# Tuning a nanobody against a YolD-like protein

The starting design was a nanobody modelled against a mostly helical patch of a YolD-like family protein from Paenibacillus, with its CDR3 loop making most of the contact.

Target sequence: MLPEHKALLKQWAVSQYDISMPTLDEDQLQDINLIITRCLEEKCIVEVIYYESKRFKSVWGRILRCDLHAGNLMLENSDSDRISIPLQFIKDIHLQ

Starting nanobody: QVQLQESGGGLVQPGGSLRLSCAASGFTSDNYVDSWVRQAPGEGREWVSSIDEPIGYIYYADSVKGRFTIARDNVKNTLYLLMDSLKSDDTAVYYCARGFVLQIGEGDAYWGQGTQVTVSS

Predicted starting complex, target first:
Amino acid sequence: MLPEHKALLKQWAVSQYDISMPTLDEDQLQDINLIITRCLEEKCIVEVIYYESKRFKSVWGRILRCDLHAGNLMLENSDSDRISIPLQFIKDIHLQ
Amino acid sequence: QVQLQESGGGLVQPGGSLRLSCAASGFTSDNYVDSWVRQAPGEGREWVSSIDEPIGYIYYADSVKGRFTIARDNVKNTLYLLMDSLKSDDTAVYYCARGFVLQIGEGDAYWGQGTQVTVSS
């Protein structure tokens, strides 16, 4: 599939008001697991890319907690604001 | 090719004990979160306990804290649930589930077939 065709299909899905995230593959899921595990220990700064309100958004902060029961990841940004992101909407996490 | 197989369910009297096992095979990663989930007849699923040593996560539902213990034997690739002081409210089918952090809350995890636990006098 050409990259422009994949982007067009994604845009069409977003425009239909019944939008789902793309499915992450096992390599992506394992990479995210490893980053969370490391940053809970080392308090690294991460960028979290997540789906919200029909858009992908980014937030930066250090990981305070990963709550598997509640299903969210809690971050603290540079202003000491606590930001809670539902795990189901996380697309990617990058070390900074 | 991946498979989770629960065992150790049965009939037990109130106050009794039971040990559930979940044998995992065919998995290629060792960075999974393992969980026990139960479902009583006519009810939704209730998350009972989870374990992931690398993430530092161990969870127990309030209804089982102090009575149940989750453990994982990485050599045998087997998850356990040690259940003590069982009550009639613990009667349910118990499932094990295995997945990455982002899969656990969405039902995309791998699931076993379930094992019945019945607590009755």
């Amino acid at each position: 599939m050409l990259p422009e065709h994949k982007a067009l299909l994604k845009q069409w899905a977003v425009s239909q008001y019944d939008i789902s995230m793309p499915t992450l593959d096992e390599d992506q899921l394992q990479d995210i697991n490893l980053i969370i595990t490391r940053c809970l220990e080392e308090k690294c700064i991460v960028e979290v890319i997540y789906y919200e309100s029909k858009r992908f958004k980014s937030v930066w902060g250090r990981i305070l907690r990963c709550d598997l029961h509640a299903g969210n990841l809690m971050l603290e940004n540079s202003d000491s604001d606590r930001i809670s992101i539902p795990l189901q909407f996380i697309k990617d996490i990058h070390l900074q | 090719q991946v498979q989770l197989q629960e065992s150790g369910g049965g009939l037990v009297q109130p106050g009794g004990s039971l040990r559930l096992s979940c044998a995992a095979s065919g998995f290629t990663s060792d960075n999974y979160v393992d969980s026990w989930v139960r479902q009583a007849p006519g009810e939704g699923r209730e998350w009972v306990s989870s374990i992931d040593e690398p993430i530092g996560y161990i969870y127990y539902a309030d209804s089982v804290k102090g009575r149940f213990t989750i453990a994982r034997d990485n050599v045998k690739n087997t998850l356990y649930l040690l259940m003590d002081s069982l009550k009639s409210d613990d009667t349910a089918v118990y499932y094990c589930a295995r997945g990455f952090v982002l899969q656990i809350g969405e039902g995309d995890a791998y699931w076993g077939q379930g094992t019945q636990v019945t607590v009755s006098s």

Numbering runs sequentially along each chain, without an antibody scheme. The nanobody's F100, V101, L102 and Q103 covered the surface around the target's L29, N33 and L87, while its E106 reached target Q88. From CDR1, N31 made a backbone hydrogen bond to target N33 and leaned on neighboring L34.

None of these nanobodies was made or assayed, so every structure and outcome is a prediction. Each round mutated the best design so far, the incumbent.

## Round 1: F100T

F100 in CDR3 lay across the target's E26, L29, Q30 and N33. With threonine in its place, the design ranked lower and was set aside. No reliable pose emerged, but threonine is probably too short and polar to cover that stretch of helix.

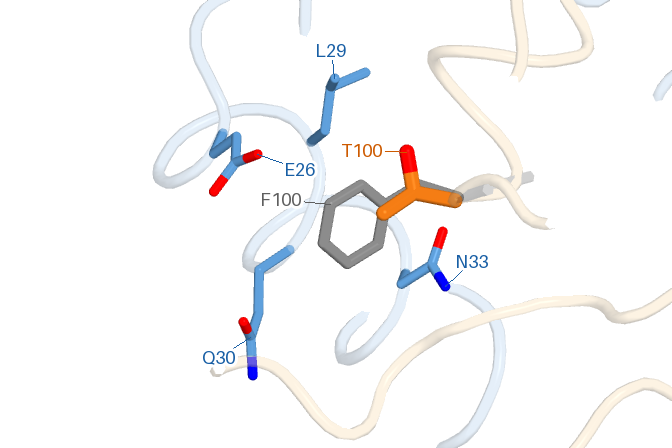
F100T laid onto the earlier pose, with the old side chain in gray, the new one in orange, and target E26, L29, Q30 and N33 in blue. In every panel, a dashed line is a polar contact in that particular model; the text counts only contacts that most of the models share.

## Round 2: L102V and E106Y

The nanobody's L102 nestled among target L29, I32, L87 and I90, and its E106 touched target Q88. Changing them to valine and tyrosine was predicted to weaken binding, so the starting design stayed. The variant could not be placed with confidence. Valine may fall short of that hydrophobic cluster, though the tyrosine could also be responsible.

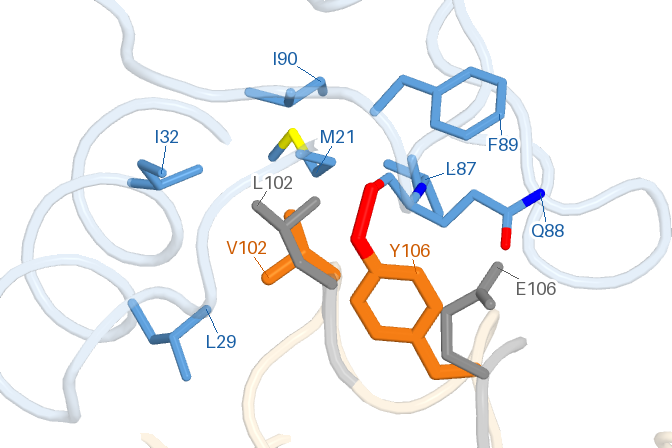
L102V and E106Y near target L29, I32, L87, Q88 and I90.

## Round 3: D34S and V101I

D34 in CDR1 had no consistent target contact. V101 in CDR3 hydrogen-bonded through its backbone to target N33 and rested against N33, L68 and L87. The double mutant ranked higher and became the incumbent.

I101 kept the hydrogen bond and traded target L68 for I36, while S34 stayed out of the interface. In CDR2, D52 and Y57 gained contacts with target T37 and E41, respectively. Isoleucine's extra carbon may fill the site better, but neither mutation was tried alone.

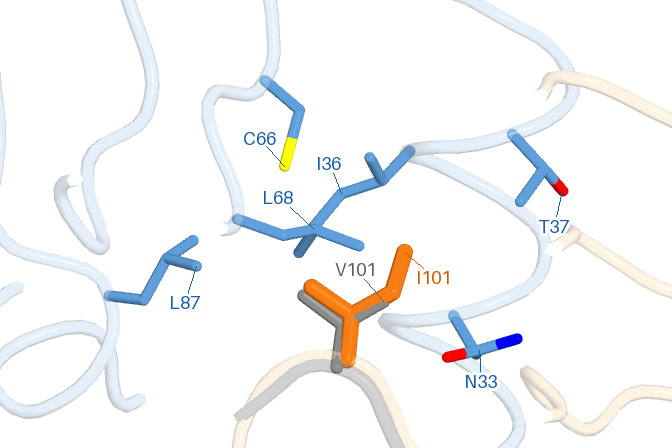
V101I among target N33, I36, L68 and L87.

## Round 4: I101N

Asparagine replaced the new isoleucine, which sat against target N33, I36 and L87. This was computed to be strongly unfavorable, and I101 was retained. There was no dependable pose to inspect. The two residues are similar in size, so the likely cost was burying a polar amide beside hydrophobic side chains.

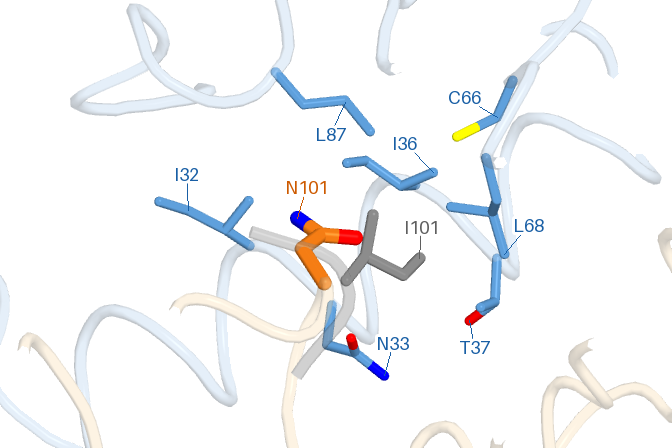
I101N overlaid on the earlier pose, with target N33, I36, L68 and L87.

## Round 5: G105P

G105, a CDR3 residue with no lasting hold on the target, became proline. The mutation was predicted to stabilize the complex and was carried forward. P105 now met target G71 and L87. Its ring offers nonpolar surface that glycine lacks, and its restricted backbone may also help hold the loop in shape.

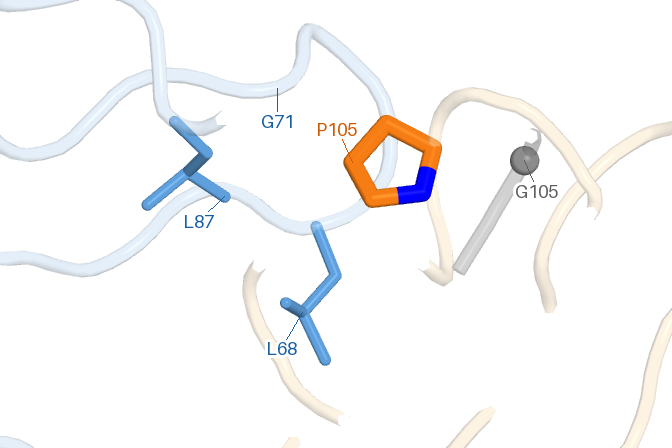
G105P beside target L68, G71 and L87.

## Round 6: Y32W and P54G

Y32 in CDR1 only grazed target E26 and N33, while P54 in CDR2 rested on target L34. Substituting tryptophan and glycine left the ranking essentially unchanged, and the incumbent stayed.

W32 brushed E26, and G54 made no regular contact. The nanobody's N31 moved from target Q30 to L34, and its D30 gained a backbone hydrogen bond to Q30. These small exchanges may have cancelled out.

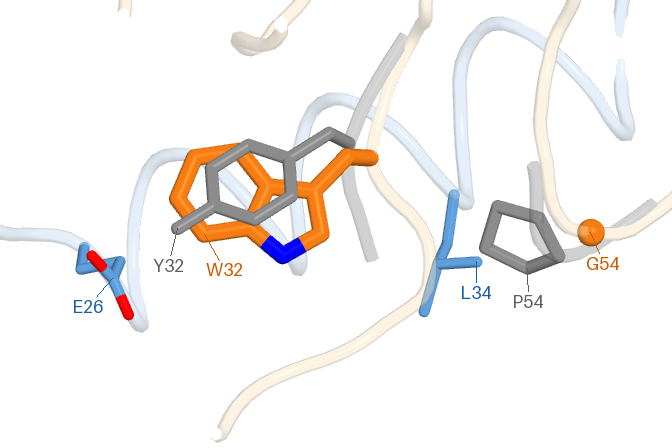
Y32W and P54G with target E26 and L34.

## Round 7: S34D and I101P

The nanobody's S34, still without a steady partner, reverted to aspartate. Proline replaced I101, which touched target I36 and L87 and hydrogen-bonded to N33. The result was expected to be a much weaker binder and was dropped.

Its pose was uncertain. Proline has no backbone NH and constrains the chain, so it may have disrupted the bond to N33, although the reversion could have contributed.

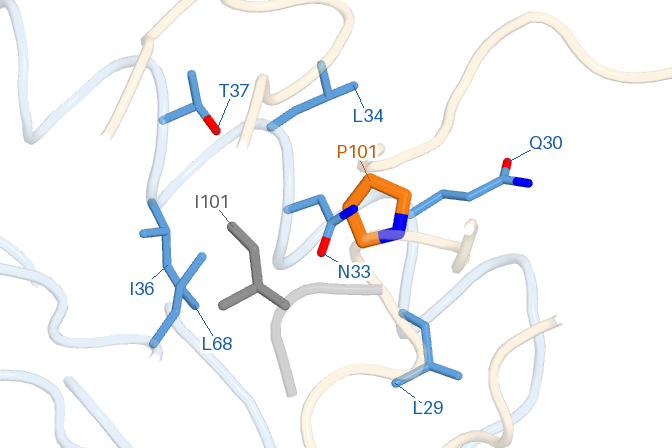
I101P superimposed on the earlier pose, near target N33, I36 and L68.

## Round 8: D52E and L102K

D52 in CDR2, touching target T37, was lengthened to glutamate, and lysine took L102's place among target L29, I32, L87 and I90. The pair ranked far below the incumbent and yielded no trustworthy pose. Burying a charge in that hydrophobic cluster is the likelier problem, but the two effects cannot be separated.

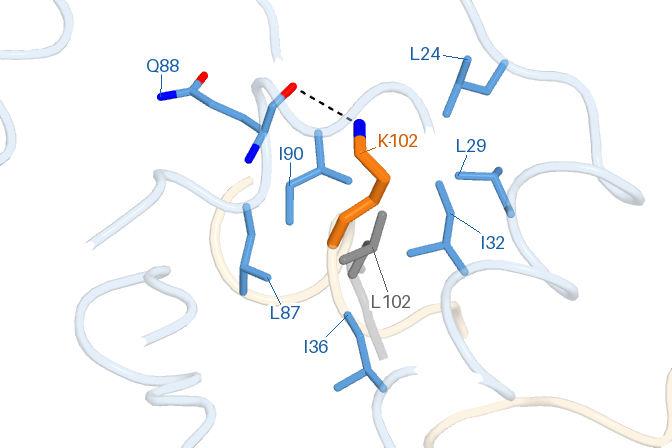
L102K with target L29, I32, L87 and I90.

## Round 9: Y57G and I101D

Y57 in CDR2 lay along target T37, L40 and E41, and I101 occupied its site by target N33, I36 and L87. Glycine and aspartate at these positions were predicted to destabilize the complex severely, and neither was kept. The model settled on no clear arrangement. Either removing an aromatic ring or pressing a carboxylate against nonpolar surface could account for the loss.

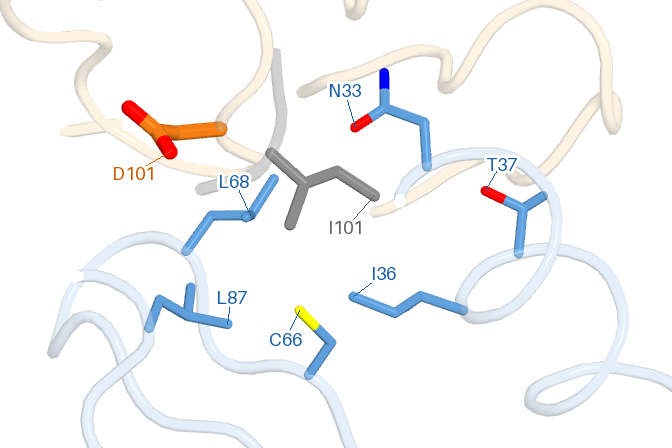
I101D placed on the earlier pose, beside target N33, I36 and L87.

## Round 10: P54Y and I101S

Tyrosine replaced the nanobody's P54, next to target L34, and serine replaced I101, next to target N33, I36 and L87. The incumbent held, as this variant ranked much lower. Its placement was unresolved. Small, polar serine would plausibly leave the hydrophobic site underfilled, though the bulky tyrosine may share the blame.

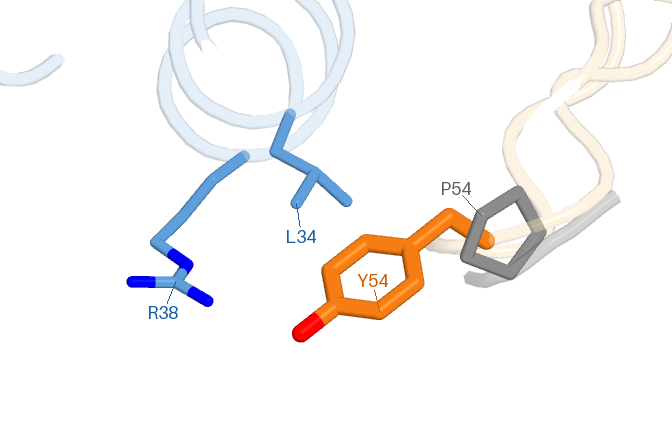
P54Y laid onto the earlier pose, with target L34 and R38.

## Round 11: D52I and E106T

Two acidic nanobody residues changed: D52, against target T37, became isoleucine, and E106, against target Q88, became threonine. Together they were predicted to strengthen binding greatly, giving a new incumbent.

The pose shifted. I52 settled on target L68, and T106 had no persistent contact. The nanobody's N31 gained hydrogen bonds to target N33 through both backbone and side chain, and swapped Q30 for L34. Its W47 and P54 let go of target L68 and L34, respectively. Pairing isoleucine with leucine is an appealing explanation, but shedding negative charge against an acidic target may also matter, and neither mutation can take sole credit.

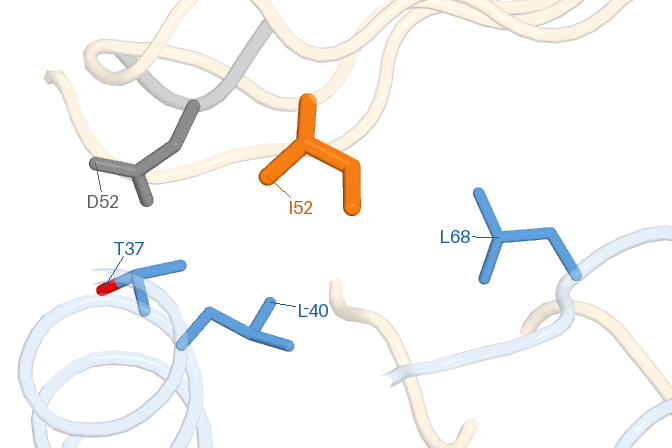
D52I near target T37, L40 and L68.

## Round 12: I52V and F100E

The nanobody's I52, on target L68, was trimmed to valine, while F100, spanning target E26, L29, Q30 and N33, became glutamate. The combination was computed to be highly unfavorable and was discarded. No convincing pose was found. Glutamate would cover L29 poorly and might repel E26, and valine may have loosened the L68 contact.

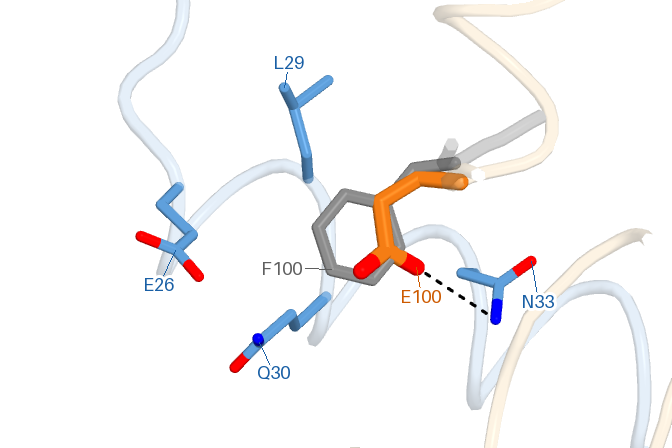
F100E with target E26, L29, Q30 and N33.

## Round 13: P54K

P54 in CDR2 no longer had a regular partner on the target. A lysine there ranked about level with the incumbent and was not adopted. K54 skimmed target L34, and the nanobody's P105 lost a contact with target Q88. The position seems peripheral enough to leave a charge in solvent.

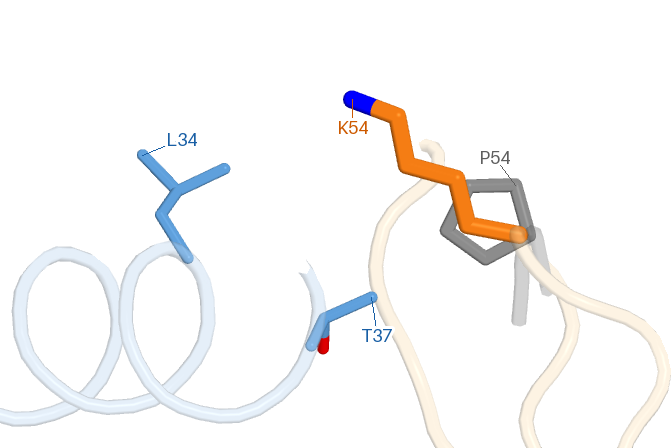
P54K beside target L34 and T37.

## Round 14: I55R and Y110Q

I55 in CDR2 pressed against target T37, L40 and E41, whereas Y110 in CDR3 only brushed target E26. With arginine and glutamine in their places, predicted binding weakened sharply, and the incumbent remained.

Neither new residue held on to the target, and the pose moved. The nanobody's N31 lost its backbone hydrogen bond to target N33 and a hydrogen bond to T37, and its V33 came off target L68. Losing I55 probably mattered more, given its closer packing, though that was not isolated.

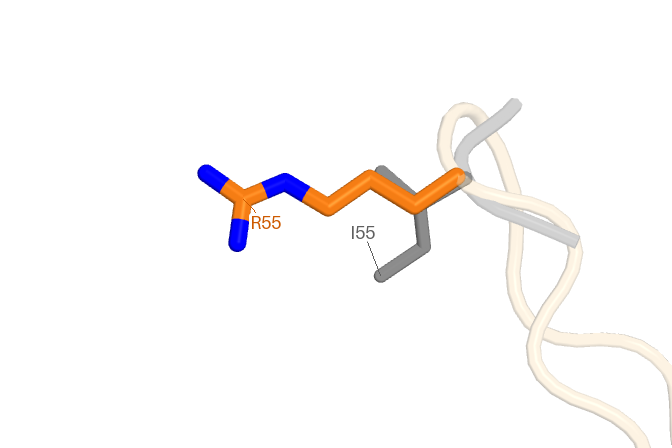
I55R with the old binder laid onto the new pose, where no target residue is close enough to draw.

## Round 15: F100L

Leucine replaced the CDR3 phenylalanine covering target E26, L29, Q30 and N33. The change was computed to be roughly neutral, so F100 stayed.

L100 kept all those partners except E26. The nanobody's N31 switched a hydrogen bond from target T37 to the Q30 backbone, its I101 picked up target L68, and its P105 left target Q88. Set beside threonine's result, this suggests that hydrophobic bulk matters more here than aromaticity.

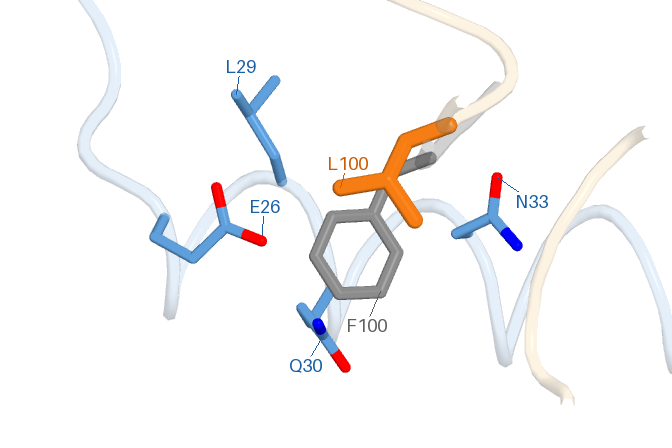
F100L against target E26, L29, Q30 and N33.

## Round 16: I101L

The nanobody's I101, in contact with target N33, I36 and L87, became its isomer leucine. The variant was expected to bind about as well and did not displace the incumbent.

In a shifted pose, L101 kept N33, I36 and the backbone hydrogen bond but lost L87, and the nanobody's V33 and I52 parted from target L68. Similar size and hydrophobicity may suffice, though the contacts do not explain why those losses cost so little.

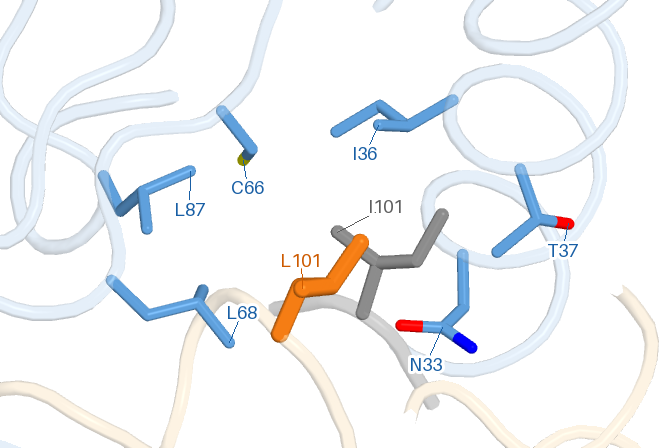
I101L among target N33, I36, L68 and L87.

## Round 17: S50V and Y59N

In CDR2, S50 lightly touched target L68, while Y59 lay against L68 and hydrogen-bonded to the backbone of target C66. Mutating them to valine and asparagine sent the design far down the ranking, and both were rejected.

V50 did pack against L68, but N59 had no stable contact. The nanobody's V33 also lost L68, and its N31 lost hydrogen bonds to target N33 and T37. Asparagine probably lacks tyrosine's reach, although valine may have disturbed its neighbors too.

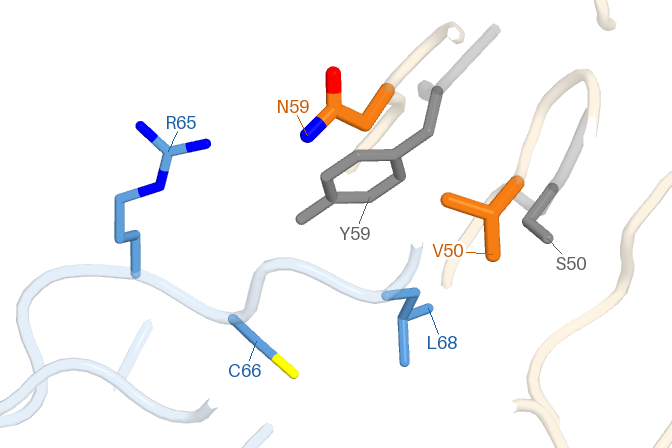
Y59N and S50V with target R65, C66 and L68.

## What this target wants

The best design came from round 11 and carried D34S, D52I, V101I, G105P and E106T. It ranked far above the start, and its interface was predicted with confidence.

Final nanobody: QVQLQESGGGLVQPGGSLRLSCAASGFTSDNYVSSWVRQAPGEGREWVSSIIEPIGYIYYADSVKGRFTIARDNVKNTLYLLMDSLKSDDTAVYYCARGFILQIPTGDAYWGQGTQVTVSS

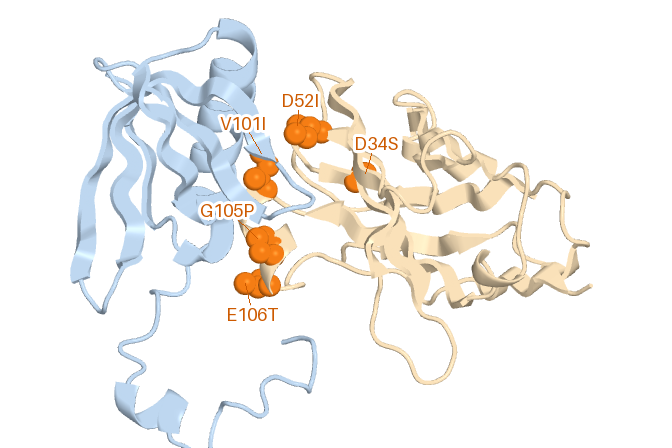
The whole final complex, with the target in pale blue, the nanobody in pale orange and side chains that differ from the start as orange spheres.

The predictions favor a hydrophobic core in CDR3: phenylalanine or leucine at 100 over target L29, isoleucine or leucine at 101 against target I36, and leucine at 102 among target L29, I32, L87 and I90. Proline suits 105, beside target L87. Hydrogen bonds from the nanobody's N31 and the backbone of 101 appear to anchor this core on target N33.

They also favor a second nonpolar patch from CDR2, with I55 and Y57 on target L40, I52 and Y59 on target L68, and Y59 bonding to the backbone of target C66. The evidence here, as at 102, comes from paired mutations and is less certain.

Position 54 tolerated lysine, but the predictions argue against small, polar or charged residues at 100 to 102, proline at 101, arginine at 55, and cutting back the tyrosines at 57 and 59.